Engineer: The target is the thiamine biosynthesis protein ThiS from Alteromonas: MALVVSGKPLNYRLLRGARYVERTMQITVNDKVTEVVEGLSLKQLIEDLSVDENGLALAVNQQVINRTLWPQHALHADDQVTLFTVVAGG

The starting nanobody, numbered sequentially along its chain, is: QVQLVESGGGLVQPGGRLRLSCAASGFTFNDYLMQWYRQSPGTERELVAAIRGGDGATDYGDSVKGRFTISRDNAKTTVYLEMNSLKPEDTATYYCSALSVDGQYWGRGTQVTVSS

The predicted pose of the binder on its target:
Amino acid sequence: MALVVSGKPLNYRLLRGARYVERTMQITVNDKVTEVVEGLSLKQLIEDLSVDENGLALAVNQQVINRTLWPQHALHADDQVTLFTVVAGG
Amino acid sequence: QVQLVESGGGLVQPGGRLRLSCAASGFTFNDYLMQWYRQSPGTERELVAAIRGGDGATDYGDSVKGRFTISRDNAKTTVYLEMNSLKPEDTATYYCSALSVDGQYWGRGTQVTVSS
């Protein structure tokens, strides 16, 4: 049974013309499909996941996003978010 | 194994009240964002309410603000949705969800029907 029949995301934000507050979208967090509210910021995501920010690094679509930008970086459907701990590099 | 079991749905008249419960097991409940979603046939799933694991901050969909209240009891590993002033448009299957870095889990849903 293929649950992937409806796996292709739709860009509802562009098609609707009006925003429903609290509409959801799918992103990927560490390779796990995750349903979140449209327009969620990286900072809000980290808070929702209850992740310790100390030593945390974050990439969206393979691009590291500086932590000072997390509060204003809005996520979009199908974004691939990677959370990882920065080890002491020397 | 992760389980989320919703209960408390039913048939109620407009203006009525219901309290939904979602009993959770198989994971460290305190760290998870607990959420309620709902969906009617032929529509997209929508977020109803959420409550964070850490600081307990809450958020609500605009259509339910002021009428619904989410809460959690970490000792009982249970999340609740108090639904007041119910309207026919609240009719849906309500799903409990748990989200953390370890993944997102879903319950099987409980039906709420608001009808005269």
């Amino acid at each position: 049974m293929a649950l992937v029949v409806s796996g292709k995301p739709l860009n509802y934000r562009l098609l609707r013309g009006a925003r429903y507050v609290e509409r959801t979208m799918q992103i990927t967090v560490n390779d796990k499909v995750t349903e979140v509210v449209e327009g969620l910021s990286l900072k809000q995501l980290i808070e929702d996941l209850s992740v310790d920010e100390n030593g945390l690094a974050l990439a969206v679509n393979q691009q590291v996003i500086n932590r000072t930008l997390w509060p204003q970086h809005a996520l979009h459907a199908d974004d691939q978010v990677t959370l990882f701990t920065v080890v002491a590099g020397g | 194994q992760v389980q989320l079991v919703e209960s408390g749905g039913g048939l109620v008249q407009p203006g009525g009240r219901l309290r939904l419960s979602c009993a959770a097991s198989g994971f460290t409940f305190n760290d998870y964002l607990m959420q309620w979603y709902r969906q009617s046939p032929g529509t997209e799933r929508e977020l109803v309410a959420a409550i964070r694991g850490g600081d307990g901050a809450t958020d609500y969909g605009d259509s339910v603000k002021g009428r619904f209240t989410i809460s959690r009891d970490n000792a009982k590993t249970t999340v609740y949705l108090e639904m007041n002033s119910l309207k026919p448009e609240d009719t849906a299957t309500y799903y409990c969800s748990a989200l953390s870095v370890d993944g997102q889990y879903w319950g099987r849903g409980t039906q709420v029907t608001v009808s005269s």

Analyst: All structures and binding changes here come from a model's predictions of each variant's interface, not from measurements.

Engineer: The first trial is L99Q in CDR3, where the binder's Leu99 rests against the target's Thr34 and Leu49. What is the consequence for binding?

Analyst: Predicted binding is reduced, so the starting design remains the baseline. The model cannot place this variant reliably. Leucine spans a target strand and helix, and a polar amide probably suits that greasy spot less well.

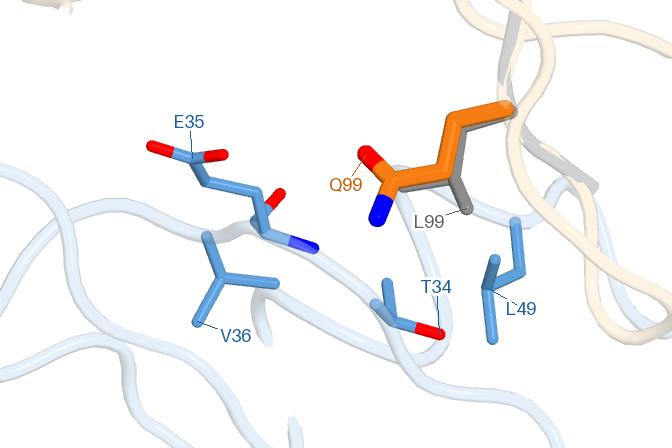
L99Q overlaid on the earlier pose, with the old side chain gray, the new one orange, and target Thr34, Glu35, Val36 and Leu49 blue. Here and below, any dashes link polar atoms that lie close in one sampled model; the description keeps to bonds found in a majority of the models.

Engineer: In CDR1, Leu33 lies against Asp48 on the target's helix. Is L33R a gain-of-affinity substitution?

Analyst: Yes, predicted affinity improves, and L33R enters the baseline. Arg33 still touches Asp48 and now forms a salt bridge with it, a likely source of the gain. The binder also shifts: its Thr58 makes a backbone-to-backbone hydrogen bond with target Arg19, and its Asp59 settles against that residue. In exchange, binder Arg45 loses its salt bridge to target Glu35, and binder Arg33 and Arg52 sit near the like charge of Arg19.

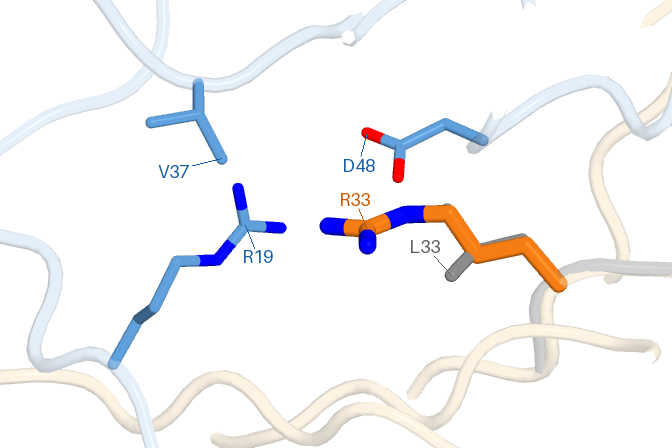
L33R with target Arg19, Val37 and Asp48, the old binder overlaid on the new pose.

Engineer: The next trial pairs D55Q in CDR2 with G103D in CDR3. Asp55 has no steady partner, and Gly103 only grazes target Lys32. Is the pair likely to harm binding?

Analyst: Yes, it is predicted to be very harmful, and the baseline stays. No dependable pose emerges. Replacing glycine may restrict the CDR3 backbone, but the effects of the two substitutions cannot be separated.

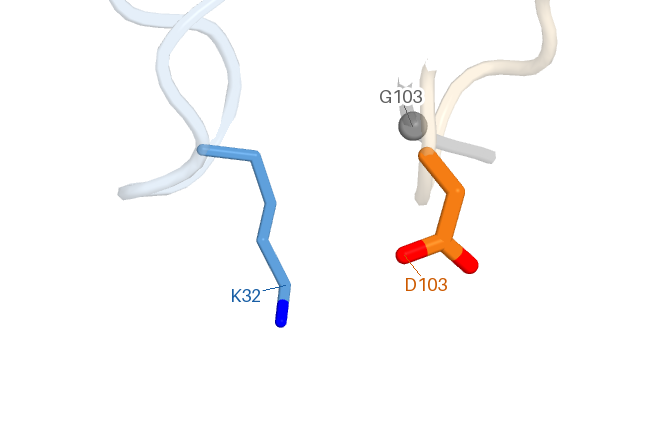
G103D beside target Lys32.

Engineer: Asp31 in CDR1 hydrogen-bonds through its backbone to target Ser50. How does D31N affect binding?

Analyst: Predicted binding is enhanced, and D31N is carried forward. Asn31 makes the same backbone bond, so the contacts don't explain the gain. Removing a negative charge may help near the target's acidic helix.

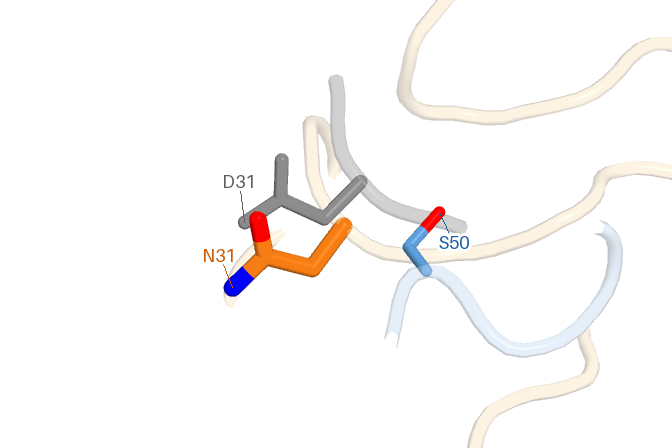
D31N beside target Ser50.

Engineer: Val101 in CDR3 sits against target Val51. Does V101A raise affinity?

Analyst: No, predicted affinity is about the same, and the baseline keeps valine. Ala101 only brushes the target's Leu49, Val51 and Leu83, which suggests that valine's extra carbons contribute little at this hydrophobic patch.

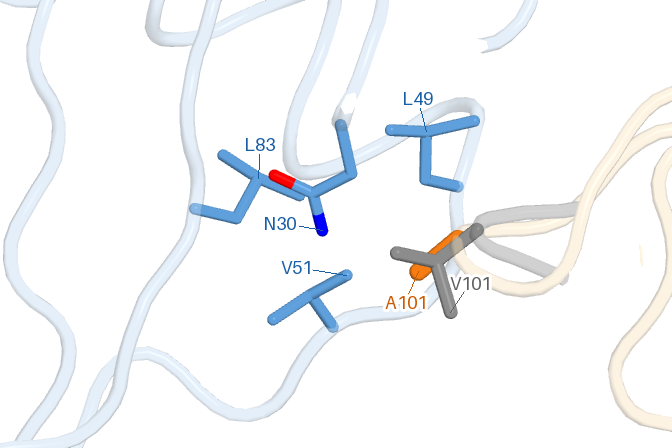
V101A among target Asn30, Leu49, Val51 and Leu83.

Engineer: D55M changes the CDR2 aspartate that has no lasting target contact. Is it likely to be harmful?

Analyst: Yes, binding is expected to weaken, so Asp55 stays. Met55 makes only glancing contact with target Arg16. The contacts offer little explanation, though a largely exposed hydrophobic side chain may suit this loop less well than aspartate.

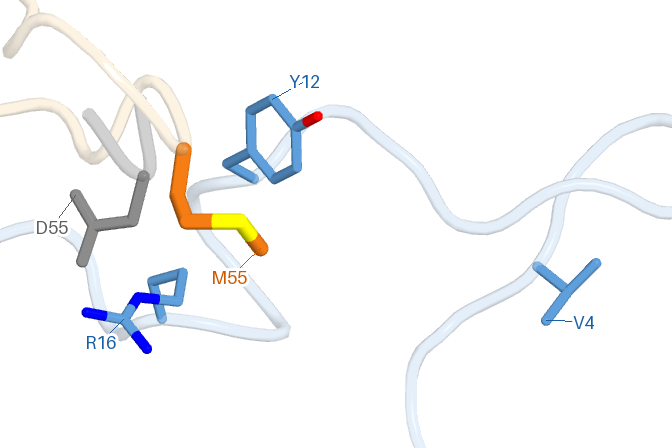
D55M with target Val4, Tyr12 and Arg16.

Engineer: N31S and R33G come together in CDR1. Asn31 has the backbone bond to target Ser50, and Arg33 the salt bridge to target Asp48. Summarise the consequence.

Analyst: Predicted binding is greatly reduced, and neither is kept. The model finds no convincing placement. Glycine has no side chain to pair with Asp48, which is a plausible cause, although this trial cannot clear the serine.

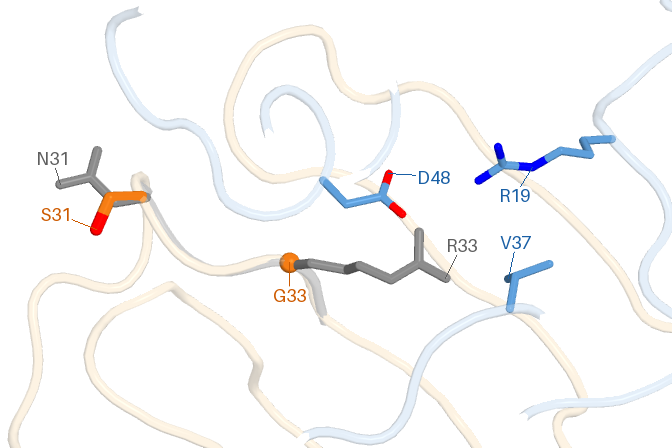
R33G and N31S overlaid on the earlier pose, with target Arg19, Val37 and Asp48.

Engineer: Now take T58L with V101I. Thr58 in CDR2 hydrogen-bonds to the backbone of target Gly17 and pairs backbones with Arg19, while Val101 contacts target Val51. Is this a gain in affinity?

Analyst: Yes, modelled affinity improves, and both join Arg33 and Asn31 in the baseline. Leu58 gives up the Gly17 bond, keeps the backbone pairing and lies against target Ala18. Ile101 reaches target Leu83 as well as Val51. Each adds nonpolar contact, so either or both could be responsible.

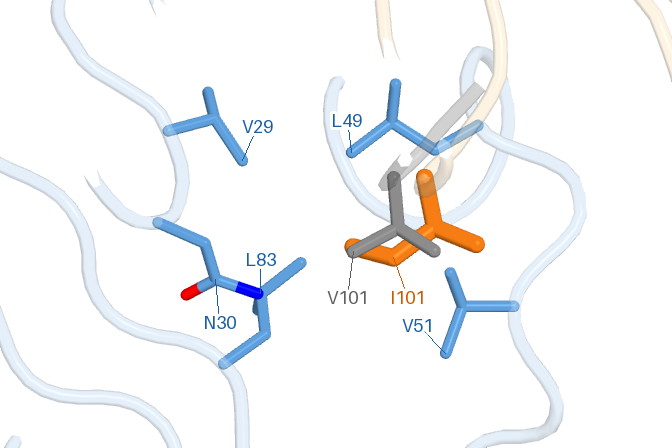
V101I among target Val29, Asn30, Leu49, Val51 and Leu83.

Engineer: R33L puts the original leucine in place of the arginine that pairs with target Asp48. Is that likely to hurt?

Analyst: Yes, the predicted harm is large, and Arg33 stays. The variant has no reliable pose. Leucine cannot form the salt bridge, and the other substitutions gathered so far apparently do not compensate for losing arginine.

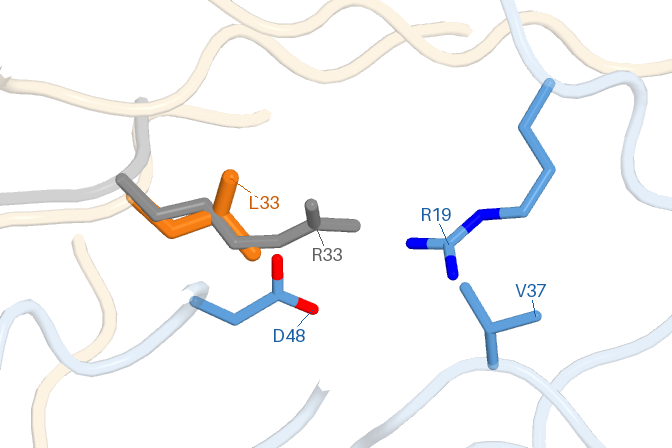
R33L overlaid on the earlier pose, with target Arg19, Val37 and Asp48.

Engineer: Consider N31L with I101P. Asn31 bonds to target Ser50, and Ile101 touches target Val51 and Leu83. What happens to binding?

Analyst: It is predicted to fall sharply, so the baseline holds. Leu31 keeps the backbone bond, while Pro101 contacts target Leu49 and Val51 but no longer Leu83. Binder Leu47 also loses target Thr24, and binder Leu99 loses target Thr34. Proline's rigid ring may reshape CDR3, but the leucine could share the blame.

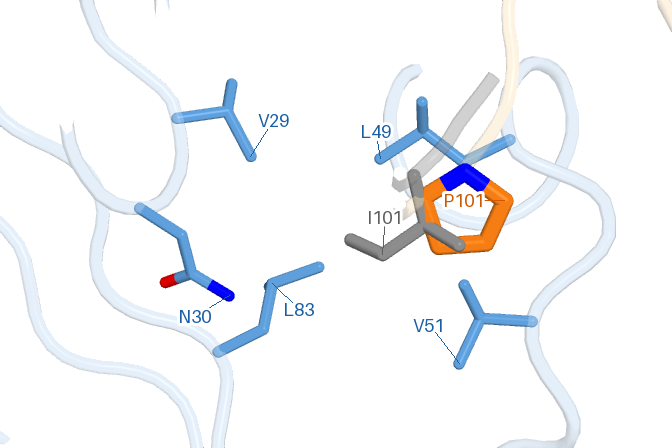
I101P among target Val29, Asn30, Leu49, Val51 and Leu83.

Engineer: Arg52 in CDR2 forms salt bridges with target Glu47 and Asp48, close to the positive charge of target Arg19. Is R52T a gain-of-affinity substitution?

Analyst: No, computed affinity is essentially unchanged, and the baseline retains Arg52. Thr52 still touches Asp48 and hydrogen-bonds to target Arg13, while binder Asn31 loses its bond to target Ser50. The new bond and relief from repulsion by Arg19 may offset the lost salt bridges.

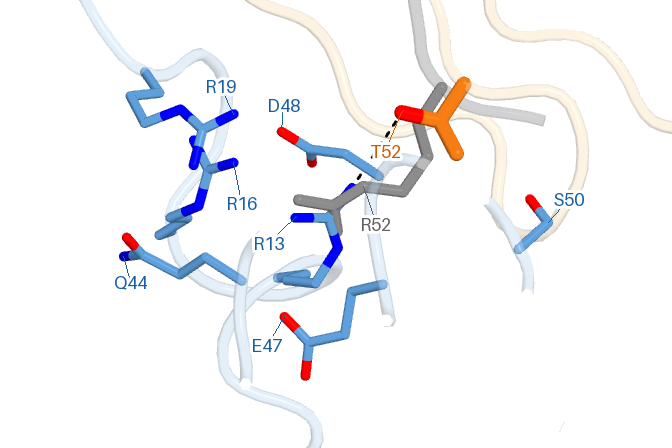
R52T with target Arg13, Arg19, Glu47, Asp48 and Ser50.

Engineer: D59V is combined with L99F. Asp59 in CDR2 lies against target Arg19 and Val21, forming a salt bridge with Arg19 despite the nearby like charge of Asp48. Leu99 contacts target Thr34 and Leu49. Is the combination likely to be harmful?

Analyst: Yes, a large loss is predicted, and neither is adopted. Val59 keeps only Val21, while Phe99 adds target Leu45 and Asp48 to leucine's contacts. Binder Arg33 and Arg52 are no longer near Arg19. The lost salt bridge may outweigh the added packing, or the ring may be too bulky.

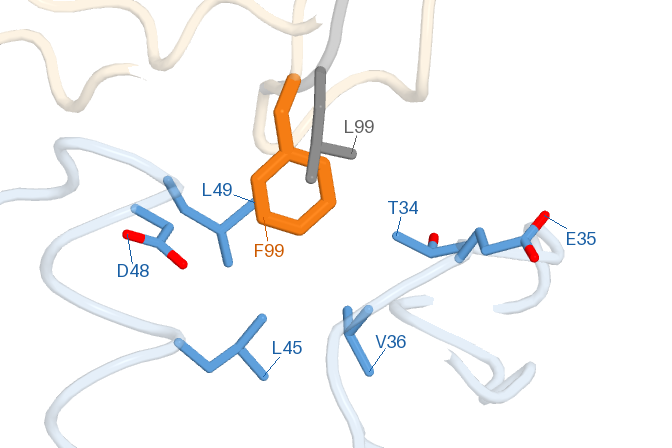
L99F with target Thr34, Leu45, Asp48 and Leu49.

Engineer: R33Y comes with G53S. Arg33 pairs with target Asp48, and Gly53 in CDR2 just skims target Ser50. How does binding respond?

Analyst: Predicted binding is much weaker, leaving the baseline as it is. The pose is too uncertain to read contacts from. Tyrosine can donate a hydrogen bond but lacks a positive charge, which fits the other losses on replacing Arg33. Ser53 may also contribute.

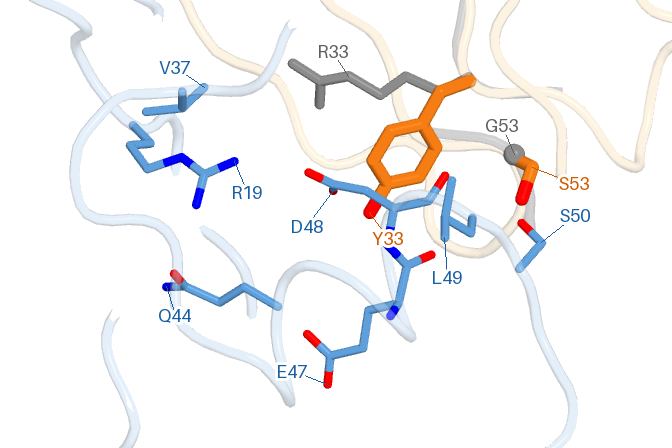
R33Y and G53S overlaid on the earlier pose, with target Arg19, Glu47, Asp48 and Ser50.

Engineer: Next are D59N and I101S. Asp59 engages target Arg19 and Val21, and Ile101 meets target Val51 and Leu83. Do they increase affinity?

Analyst: No, they greatly reduce predicted affinity, and both are dropped. Asn59 has no steady partner, and Ser101 only grazes target Leu49 and Val51. The binder shifts, bringing its Tyr37, Leu47 and Gln104 against target Thr24, Val37 and Thr34, respectively, while its Asn31 loses Ser50 and its Leu47 loses Val21. Losing the charge and losing the hydrophobic packing could both matter.

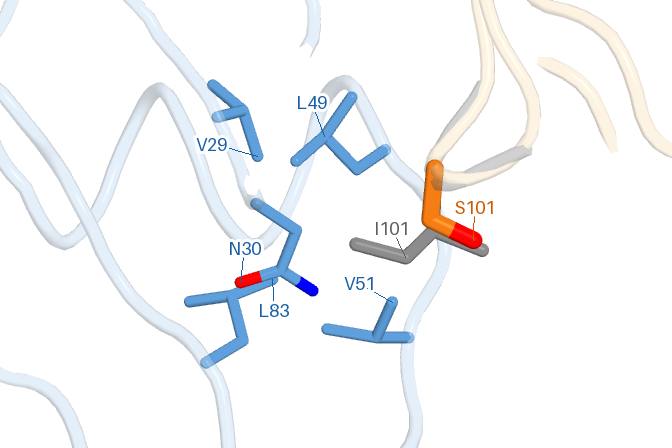
I101S among target Val29, Asn30, Leu49, Val51 and Leu83.

Engineer: D59Q alone changes the aspartate that pairs with target Arg19 and touches Val21. Is it likely to harm binding?

Analyst: Yes, it is predicted to be harmful, so Asp59 remains. Gln59 touches Val21 but not Arg19, and binder Leu47 loses its own contact with Val21. As a single substitution, this points more directly to the value of the salt bridge, which a neutral amide cannot make.

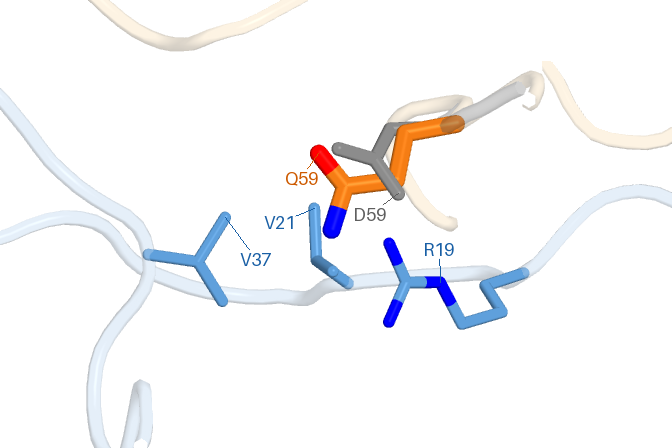
D59Q with target Arg19, Val21 and Val37.

Engineer: D59K puts lysine at that same position beside target Arg19 and Val21. Summarise its effect.

Analyst: Modelled binding is greatly reduced, and the baseline is unchanged. Lys59 finds no consistent partner and the binder moves. Its Tyr37, Glu46 and Gln104 pick up target Thr24, Val21 and Thr34, respectively, but its Asn31 leaves Ser50 and its Leu47 leaves Val21. Attraction to Arg19 probably becomes repulsion, which would explain a larger loss than with glutamine.

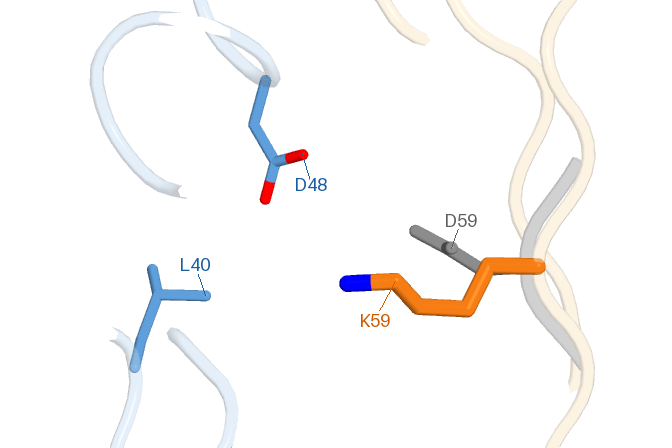
D59K with target Leu40 and Asp48, the old binder overlaid on the new pose.

Engineer: R33A exchanges the arginine facing target Asp48, and near Arg19, for alanine. Does affinity improve?

Analyst: No, predicted affinity drops steeply, and Arg33 is retained. The model gives no trustworthy pose. Both alanine and leucine fare badly as single substitutions, so arginine's charge and reach toward Asp48 seem to matter more than simple bulk.

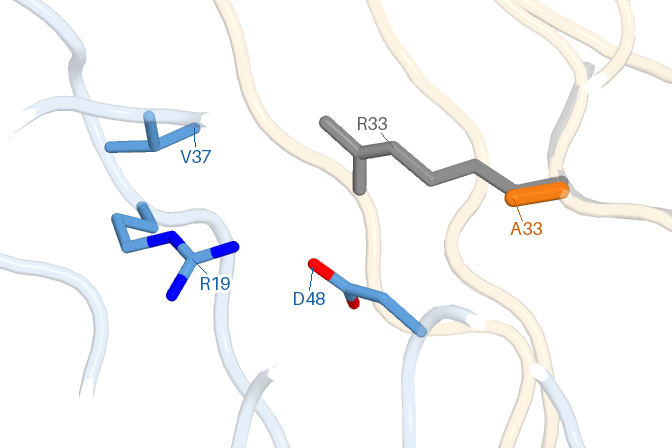
R33A overlaid on the earlier pose, with target Arg19, Val37 and Asp48.

Engineer: Gln104 in CDR3 lies against Glu35 on a target strand and hydrogen-bonds to its backbone. Is Q104E likely to be harmful?

Analyst: Yes, severe harm is predicted, so Gln104 stays. This variant cannot be placed with confidence. Glutamate has nearly the same shape, but it lacks the amide's hydrogen-bond donor and would bring a negative charge next to Glu35. Either could account for the loss.

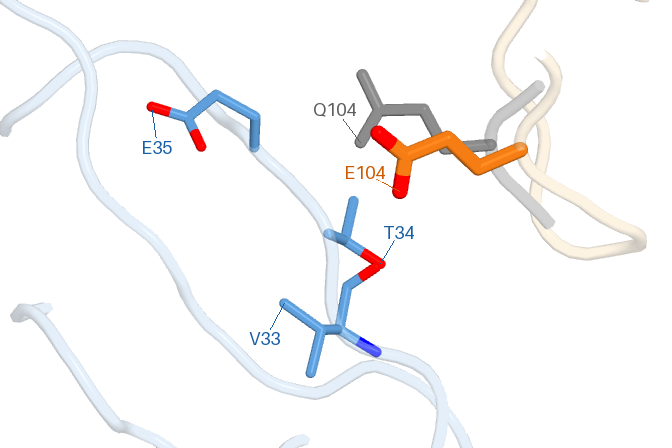
Q104E overlaid on the earlier pose, with target Val33, Thr34 and Glu35.

Engineer: D55M appears again, now on the baseline carrying Leu58 and Ile101, where Asp55 still has no steady target contact. What is the consequence?

Analyst: Predicted binding is greatly reduced, and the substitution is not kept. Met55 has no lasting contact either, so the contacts don't explain it. Aspartate may support the shape of the CDR2 loop.

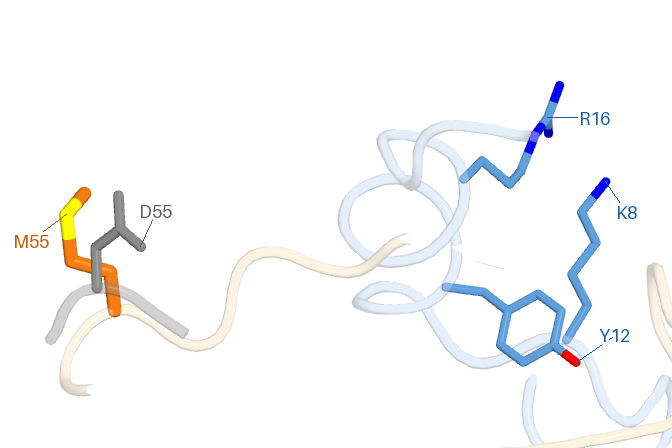
D55M with target Lys8, Tyr12 and Arg16.

Engineer: Which design comes out best overall?

Analyst: The one carrying D31N, L33R, T58L and V101I. Its interface is modelled with confidence, and its predicted binding is far better than the starting design's. Its sequence is: QVQLVESGGGLVQPGGRLRLSCAASGFTFNNYRMQWYRQSPGTERELVAAIRGGDGALDYGDSVKGRFTISRDNAKTTVYLEMNSLKPEDTATYYCSALSIDGQYWGRGTQVTVSS

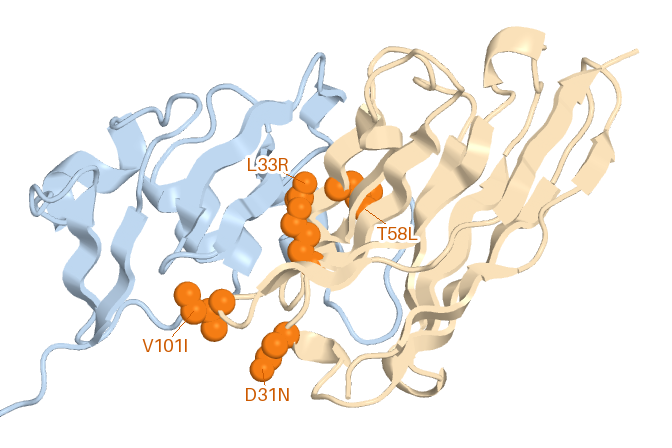
The whole final complex, with the target pale blue, the binder pale orange and the side chains that differ from the start as orange spheres.

Engineer: What does this target want from a binder?

Analyst: The predictions favor two complementary charges: binder Arg33 against target Asp48, and binder Asp59 against target Arg19. The salt bridges of binder Arg52 seem less important, since threonine does about as well. Alongside these, binder Leu58, Tyr60 and Asp62 make backbone hydrogen bonds along the target's Arg19 to Val21 stretch.

In CDR3, they favor leucine at 99 against target Thr34 and Leu49, and a neutral amide at 104 against target Glu35. Hydrophobic Leu58 and Ile101 help as a pair, touching target Ala18 and the Val51 and Leu83 patch, and asparagine is preferred to aspartate at binder position 31.

They argue against replacing the binder's Arg33, neutralising or reversing the charge at 59, and placing glutamine at 99 or glutamate at 104. Methionine at 55 is also disfavored, so a position without steady target contacts is not necessarily free to change.